The starting design is an 81-residue minibinder that lays a long loop and three strands against a carboxypeptidase regulatory-like domain-containing protein from a Planctomycetales bacterium. The structures and binding outcomes described here all come from computer prediction, not experiment.

Target: MPLLDRRIGLVIAALIASFAGCGPPEYCRVSGIVTHNGKPVPFLQIRLAPVILDSGRPPLAMSDKDGKFEMTTGRTVGVKNGEYTVHIEDPVAVDGAKTSTDPDYLYCVDKYSPKNSALKLTIDHHLDNFELVLE

Starting binder: YDDEYESKILRLEDVSSPDAAAEAFAEEMGVDDDDVDFAQPYDEPDPDDPSRTYTYIFVEGRRPVGGSYKRYRRKYRIRLA

Predicted starting complex, target first:
Amino acid sequence: MPLLDRRIGLVIAALIASFAGCGPPEYCRVSGIVTHNGKPVPFLQIRLAPVILDSGRPPLAMSDKDGKFEMTTGRTVGVKNGEYTVHIEDPVAVDGAKTSTDPDYLYCVDKYSPKNSALKLTIDHHLDNFELVLE
Amino acid sequence: YDDEYESKILRLEDVSSPDAAAEAFAEEMGVDDDDVDFAQPYDEPDPDDPSRTYTYIFVEGRRPVGGSYKRYRRKYRIRLA
Repeated sequence: MPLLDRRIGLVIAALIASFAGCGPPEYCRVSGIVTHNGKPVPFLQIRLAPVILDSGRPPLAMSDKDGKFEMTTGRTVGVKNGEYTVHIEDPVAVDGAKTSTDPDYLYCVDKYSPKNSALKLTIDHHLDNFELVLE
Repeated sequence: YDDEYESKILRLEDVSSPDAAAEAFAEEMGVDDDDVDFAQPYDEPDPDDPSRTYTYIFVEGRRPVGGSYKRYRRKYRIRLA
């Protein structure tokens, strides 16, 4: 057996072990822009519903006039690492009130509502300038 | 948790910061500060004068009801410096 194969194997194993020793951060920044059909969607409430239910505060954000958002948990920036379902809501929906009557806005709120959403998101590293695509 | 959402409009009050809005919400709802889940500013036009914009703070929290929680929302107008 050639000695070169053993040396290559040791280098590969050392690299794998180095990456295996790094876990995800406990809390990750999650910020970016929410889009539909390549266009920013402003004034959405974004909630991350944990797949493994716990008693913690849900991560929340609201997209601004440019569709930009930054997730917070409580009043602290960041999202605990984990698996989430993305829930979209109109933040002012009460008694027929609506932020927008734009069909694309209404579509996003309906398709990704807490009842209907199947959009999953894994948070295991910082996501800066992340594009949250609502298809 | 109770998965049913109850969203109440929304007393527009002048507050100076997200923390002030969260404190006002907690006091108004009679809840612990830990039950205020979200307070974040955003801008929108004045519905009565579209040439003006206001910064609002959207606040969401929860209140115990019958061994569970219901969610409540408020929108506060932030006073511009």

The binder's F38, Y42 and F58 gather around target M62. Its D19 and D33 form salt bridges with target R75, while E60 pairs with target R47 and R73 with target E89. Each round makes swaps in the parent, the best design so far, and is judged against it.

## Round 1: Y5D+K8E+D43Q

Binder Y5 has no steady contact, loop residue K8 grazes target V94, and strand residue D43 brushes target F43. Is binding diminished when all three change?

Prediction: Yes, diminished. The variant cannot be placed reliably on the target, which the loss of such light contacts does not explain.

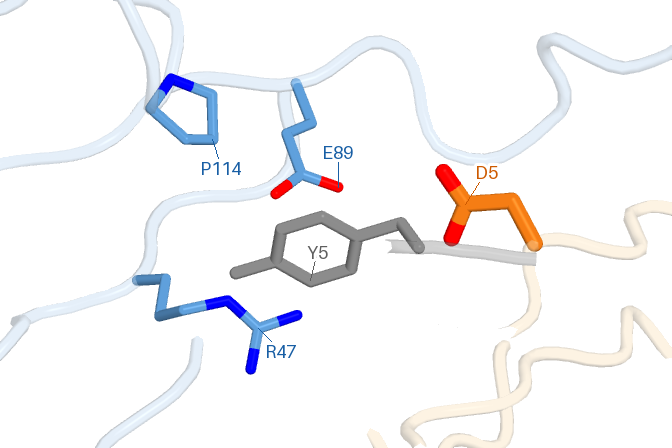
Y5D laid onto the parent's pose near target R47, E89 and P114, with the old side chain gray, the new one orange and target residues blue. Only one of the repeated predictions is pictured each time, with dashes for its possible hydrogen bonds; the discussion ignores those that don't recur across predictions.

## Round 2: F58L

F58, on the binder's second strand, rests against target Q45, M62 and P91. Would you expect leucine to help?

Prediction: No, engagement seems unaffected. Of the three, L58 keeps only M62. Binder V36 gains a backbone hydrogen bond to target R57 while Y42 leaves target F43, so gains and losses may cancel. The parent stays.

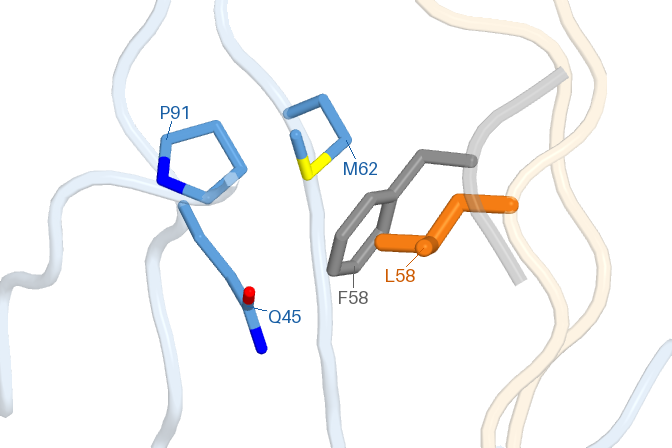
F58L with target Q45, M62 and P91.

## Round 3: V36E

V36, in the binder's long loop, lightly touches target R57 and R75. Is glutamate likely to gain or lose affinity?

Prediction: Likely to lose affinity. No dependable pose emerges, despite the two nearby positive charges. Perhaps the loop needs valine's compact, branched shape.

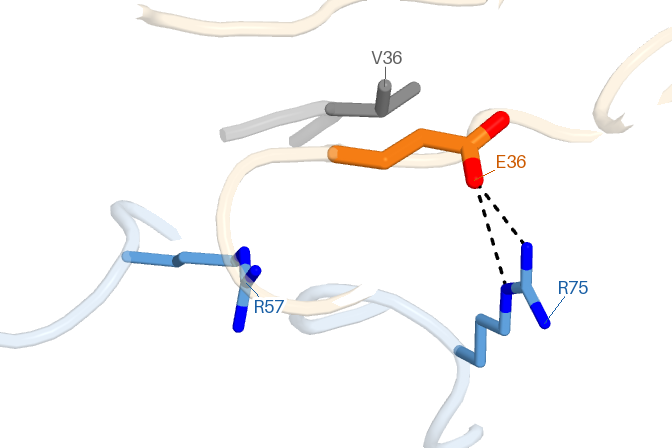
V36E with target R57 and R75.

## Round 4: F38L+Q40A

In the same loop, F38 lies against target L60, A61 and M62, and Q40 hydrogen-bonds to M62's backbone. Does replacing both disrupt association?

Prediction: No, association is promoted, and this becomes the parent. The pose shifts: L38 leans on target R75 and makes backbone hydrogen bonds with T72 and G74, while A40 skims target E70 and T72. Binder V36, A39 and E44 pick up target R57, A61 and F43, respectively, though A22 leaves R75. Smaller side chains may let the loop settle closer, but neither swap can take sole credit.

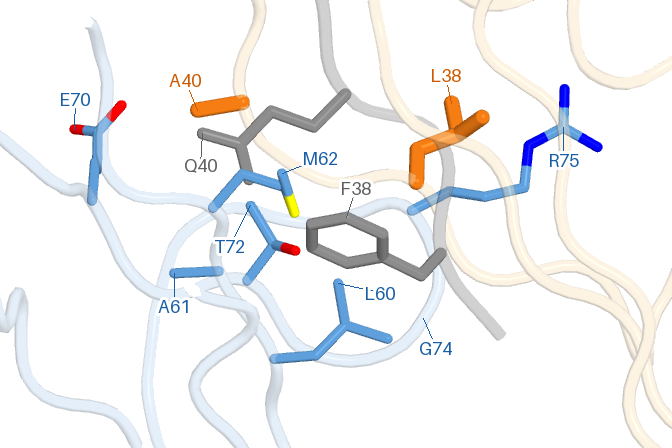
F38L+Q40A with target L60, A61, M62, E70, T72, G74 and R75.

## Round 5: A39M

The binder's loop residue A39 sits against target A61. Is binding diminished with methionine?

Prediction: No, it is about the same. M39 also reaches target Q45, L60 and M62, but the extra contact may only repay the cost of immobilizing a flexible side chain. Alanine stays.

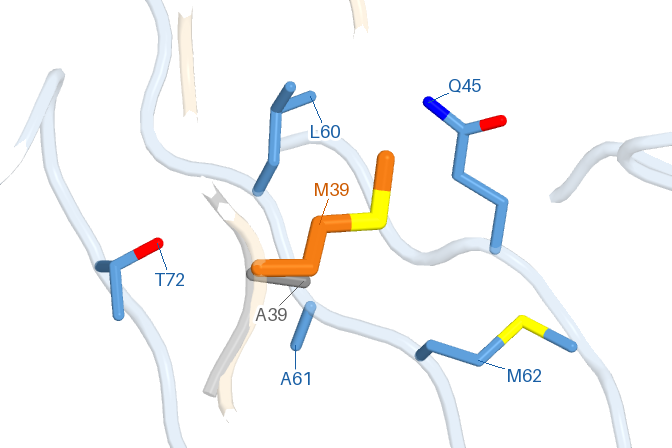
A39M with target Q45, L60, A61, M62 and T72.

## Round 6: D37E+E60K

The binder's loop residue D37 forms a salt bridge with target R57. Strand residue E60 forms one with target R47 and hydrogen-bonds to Q45. Would you expect these swaps to help?

Prediction: No, they should greatly hinder engagement. The pose becomes uncertain. Lysine facing R47 would turn attraction into repulsion, though the longer acid at 37 could also contribute.

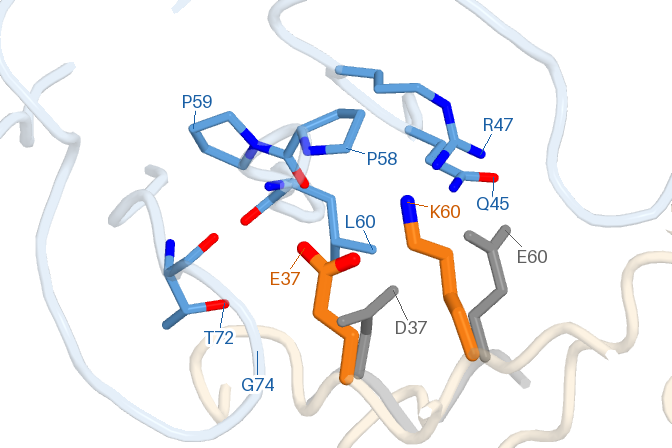
D37E+E60K laid onto the parent's pose, with target residues including Q45, R47 and L60.

## Round 7: F58L

In the current parent, binder F58 still touches target Q45, M62 and P91. Is leucine likely to gain or lose affinity here?

Prediction: Likely to gain affinity, so L58 is carried forward. This time it keeps all three contacts. The shifted pose may suit a smaller hydrophobic side chain, a reminder that a swap's value depends on its surroundings.

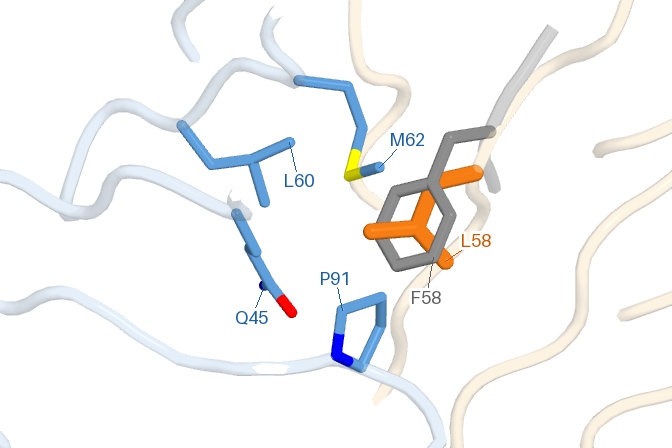
F58L with target Q45, L60, M62 and P91.

## Round 8: R71E

R71, on the binder's third strand, sits near another positive charge, target R47. Does reversing its charge disrupt association?

Prediction: Yes, association is weakened. E71 does form a salt bridge with R47, so the contacts do not explain the loss. Arginine may help hold the binder's own structure, where E60 offers an opposite charge.

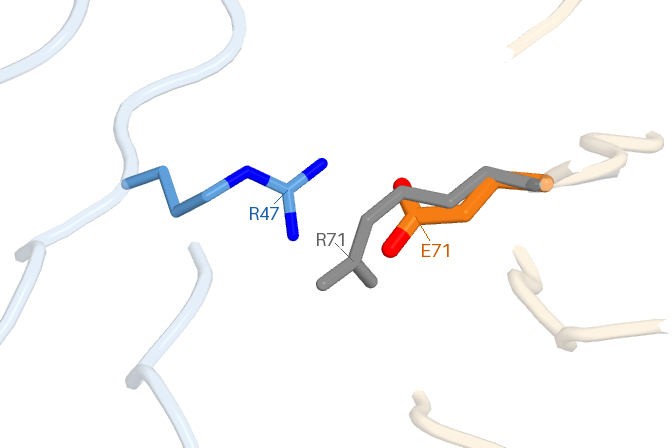
R71E with target R47.

## Round 9: Y1M+L58M+R71I

Binder Y1 grazes target D54, L58 nestles against target Q45, M62 and P91, and R71 neighbors target R47. Is binding diminished in this variant?

Prediction: Yes, greatly. M1 and I71 make no lasting contact, M58 loses Q45, and binder R73 no longer rests against target P91. Looser packing is a plausible cause, but no one swap can be blamed.

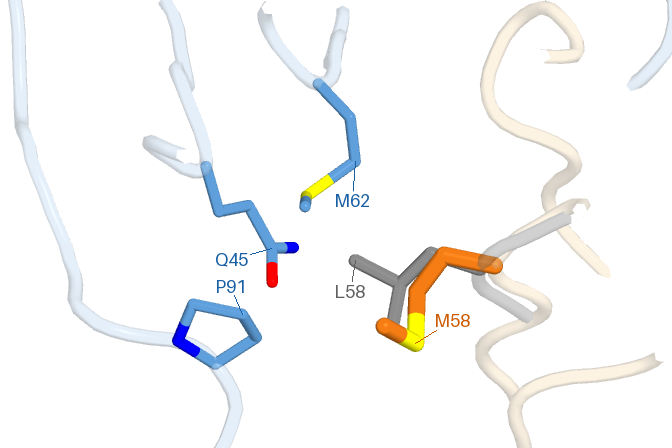
L58M with target Q45, M62 and P91.

## Round 10: L10V+E44P

The binder's loop residue L10 has no steady contact in this parent, while E44, on the first strand, leans on target F43. Would you expect these swaps to help?

Prediction: No, they should hinder engagement severely. No reliable pose is found. Proline lacks a backbone NH and could distort the strand, although L10V may share responsibility.

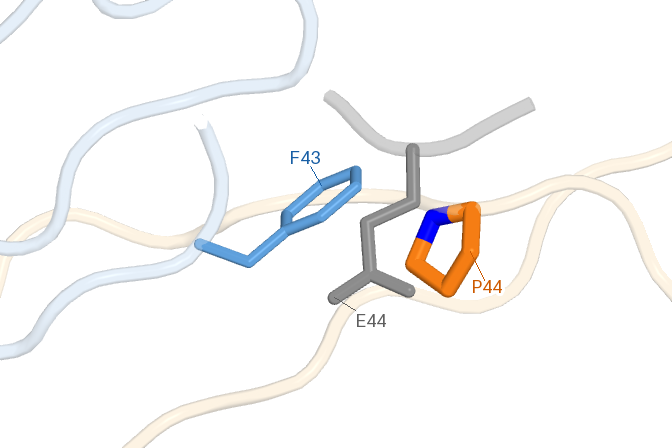
E44P with target F43.

## Round 11: I9A+E60D

The binder's loop residue I9 makes no lasting contact. E60 pairs with target R47, hydrogen-bonds to Q45 and touches L60. Is this variant likely to gain or lose affinity?

Prediction: Likely to gain affinity, and both swaps are kept. A9 stays clear of the target, and D60 retains only the salt bridge. Binder D37 now also pairs with R47, and binder R73 no longer crowds that charge, though D19 loses target R75. The shorter acid may arrange these charges better, but I9A could matter too.

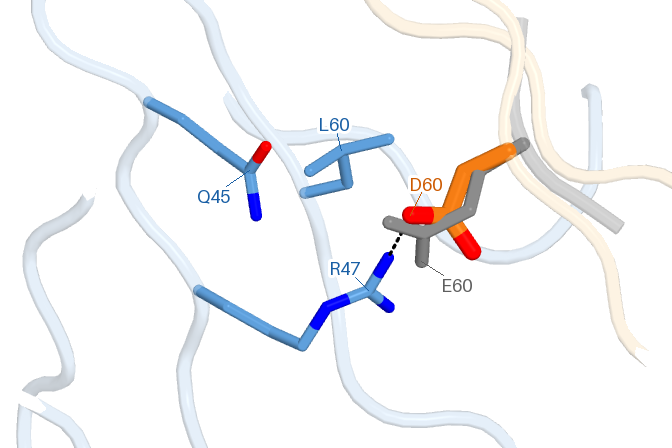
E60D with target Q45, R47 and L60.

## Round 12: R71Q+R73G

Binder R71 remains near target R47. Its strand neighbor R73 pairs with target E89, rests against P91, and hydrogen-bonds to Q45 and the backbones of D90 and P91. Does replacing both disrupt association?

Prediction: Yes, severely. Q71 touches R47, but G73 holds nothing, and binder L58 loses target M62. Removing R73's network is the likeliest cause, though it is not tested alone.

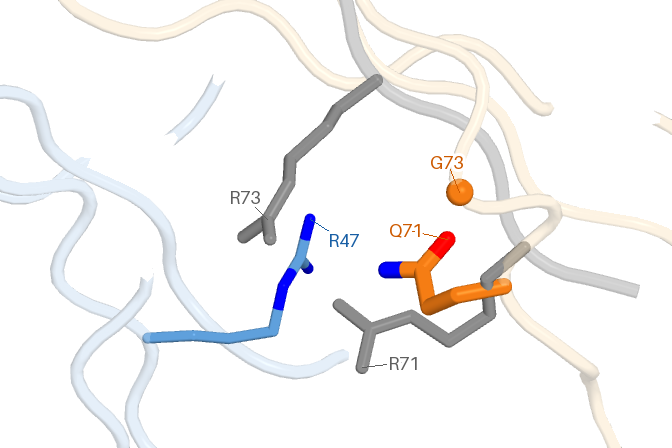
R71Q+R73G near target R47, with the parent laid onto the new pose.

## Round 13: E44D

Binder E44 lies against target F43. Is binding diminished with a shorter acid?

Prediction: No, it is about the same. D44 still touches F43, suggesting that either length serves. The parent keeps E44.

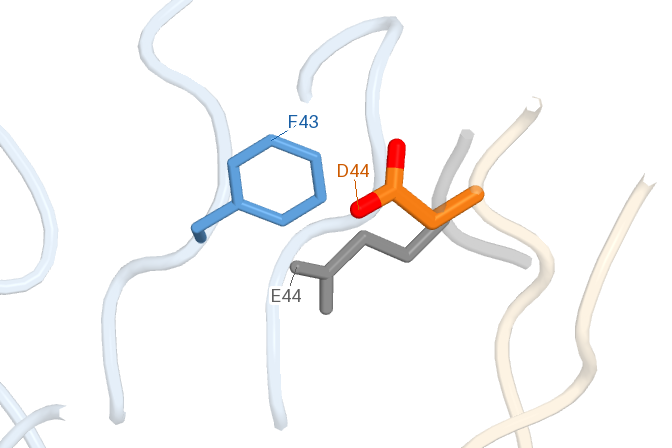
E44D with target F43.

## Round 14: V36G+L38N+L58A

Binder V36 makes a backbone hydrogen bond to target R57, L38 holds target T72, G74 and R75, and L58 covers target Q45, M62 and P91. Would you expect these swaps to help?

Prediction: No, they should greatly hinder engagement. The binder has no trustworthy placement. Stripping three hydrophobic side chains probably costs packing, and glycine may loosen the loop.

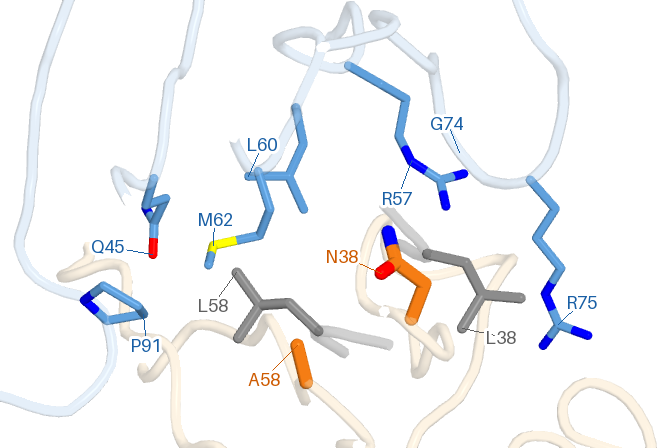
L38N and L58A laid onto the parent's pose, with target residues including R57, M62, R75 and P91.

## Round 15: A40D+E44D

Binder A40 just reaches target E70 and T72, and E44 touches target F43. Is this variant likely to gain or lose affinity?

Prediction: Likely to lose a great deal, with no clear pose. E44D alone was neutral in this parent, which points to A40D, probably because it puts a negative charge beside target E70.

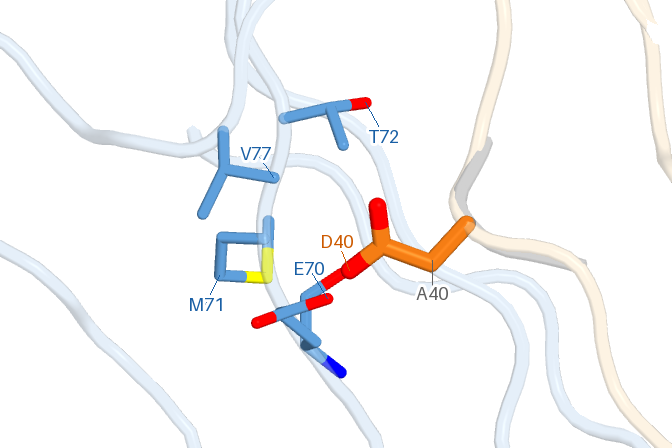
A40D laid onto the parent's pose, with target E70, M71, T72 and V77.

## Round 16: S7M+V36L+R71K

The binder's loop residue S7 hydrogen-bonds to target D95, V36's backbone bonds to target R57, and R71 lies near target R47. Do these swaps disrupt association?

Prediction: Yes, severely, leaving the pose unresolved. Methionine lacks serine's hydroxyl, and leucine may fit the loop less well than valine, but the effects cannot be separated.

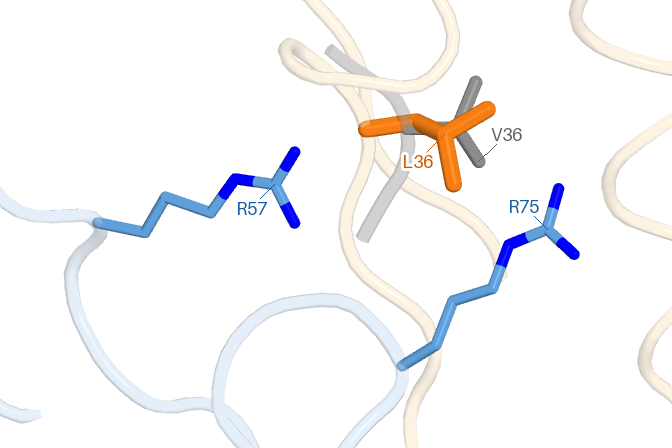
V36L with target R57 and R75.

## Round 17: E4D+K8M+Y54S

Binder E4 and K8, in the opening loop, and Y54, on the second strand, make no steady target contact. Is binding diminished when they change?

Prediction: No, it is enhanced, and all three swaps are kept. The new residues also stay off the target, so contacts cannot explain the gain.

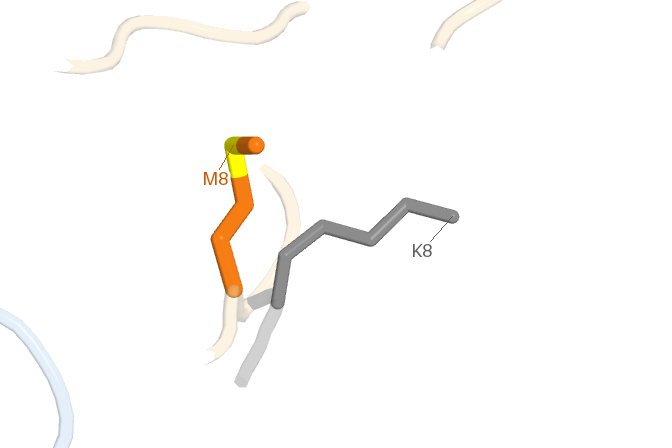
K8M, with no target residue close enough to be drawn.

## The resulting design

Round 17 gives the best design overall, carrying E4D+K8M+I9A+F38L+Q40A+Y54S+F58L+E60D. It is predicted to bind far better than the start, with a confidently modelled interface.

Final binder: YDDDYESMALRLEDVSSPDAAAEAFAEEMGVDDDDVDLAAPYDEPDPDDPSRTSTYILVDGRRPVGGSYKRYRRKYRIRLA

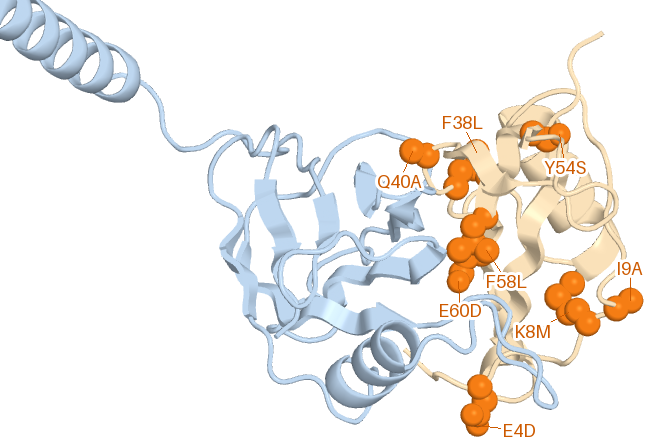
The final complex, with the target pale blue, the binder pale orange and changed side chains as orange spheres.

## What this target wants

The predictions favor a binder loop lying close along target R57 and T72 to R75, with valine at 36, leucine at 38 and a small, uncharged residue at 40. On the strands, they favor leucine at 58 against the target's M62 and P91, with Y42 and either acid at 44 against target F43.

Around that packing, the modelled interface uses acids at binder positions 33, 37 and 60 to meet target R75, R57 and R47. Binder R73 anchors target Q45 and E89 to P91, and S7 bonds to target D95. Binder R71 is worth keeping despite its like-charged neighbor, since every variant replacing it fares worse.

The predictions argue against an acid at binder position 36, 40 or 71 and, from combined swaps only, against lysine at 60, proline at 44 and cutting back the side chains at 58 or 73 to alanine or glycine.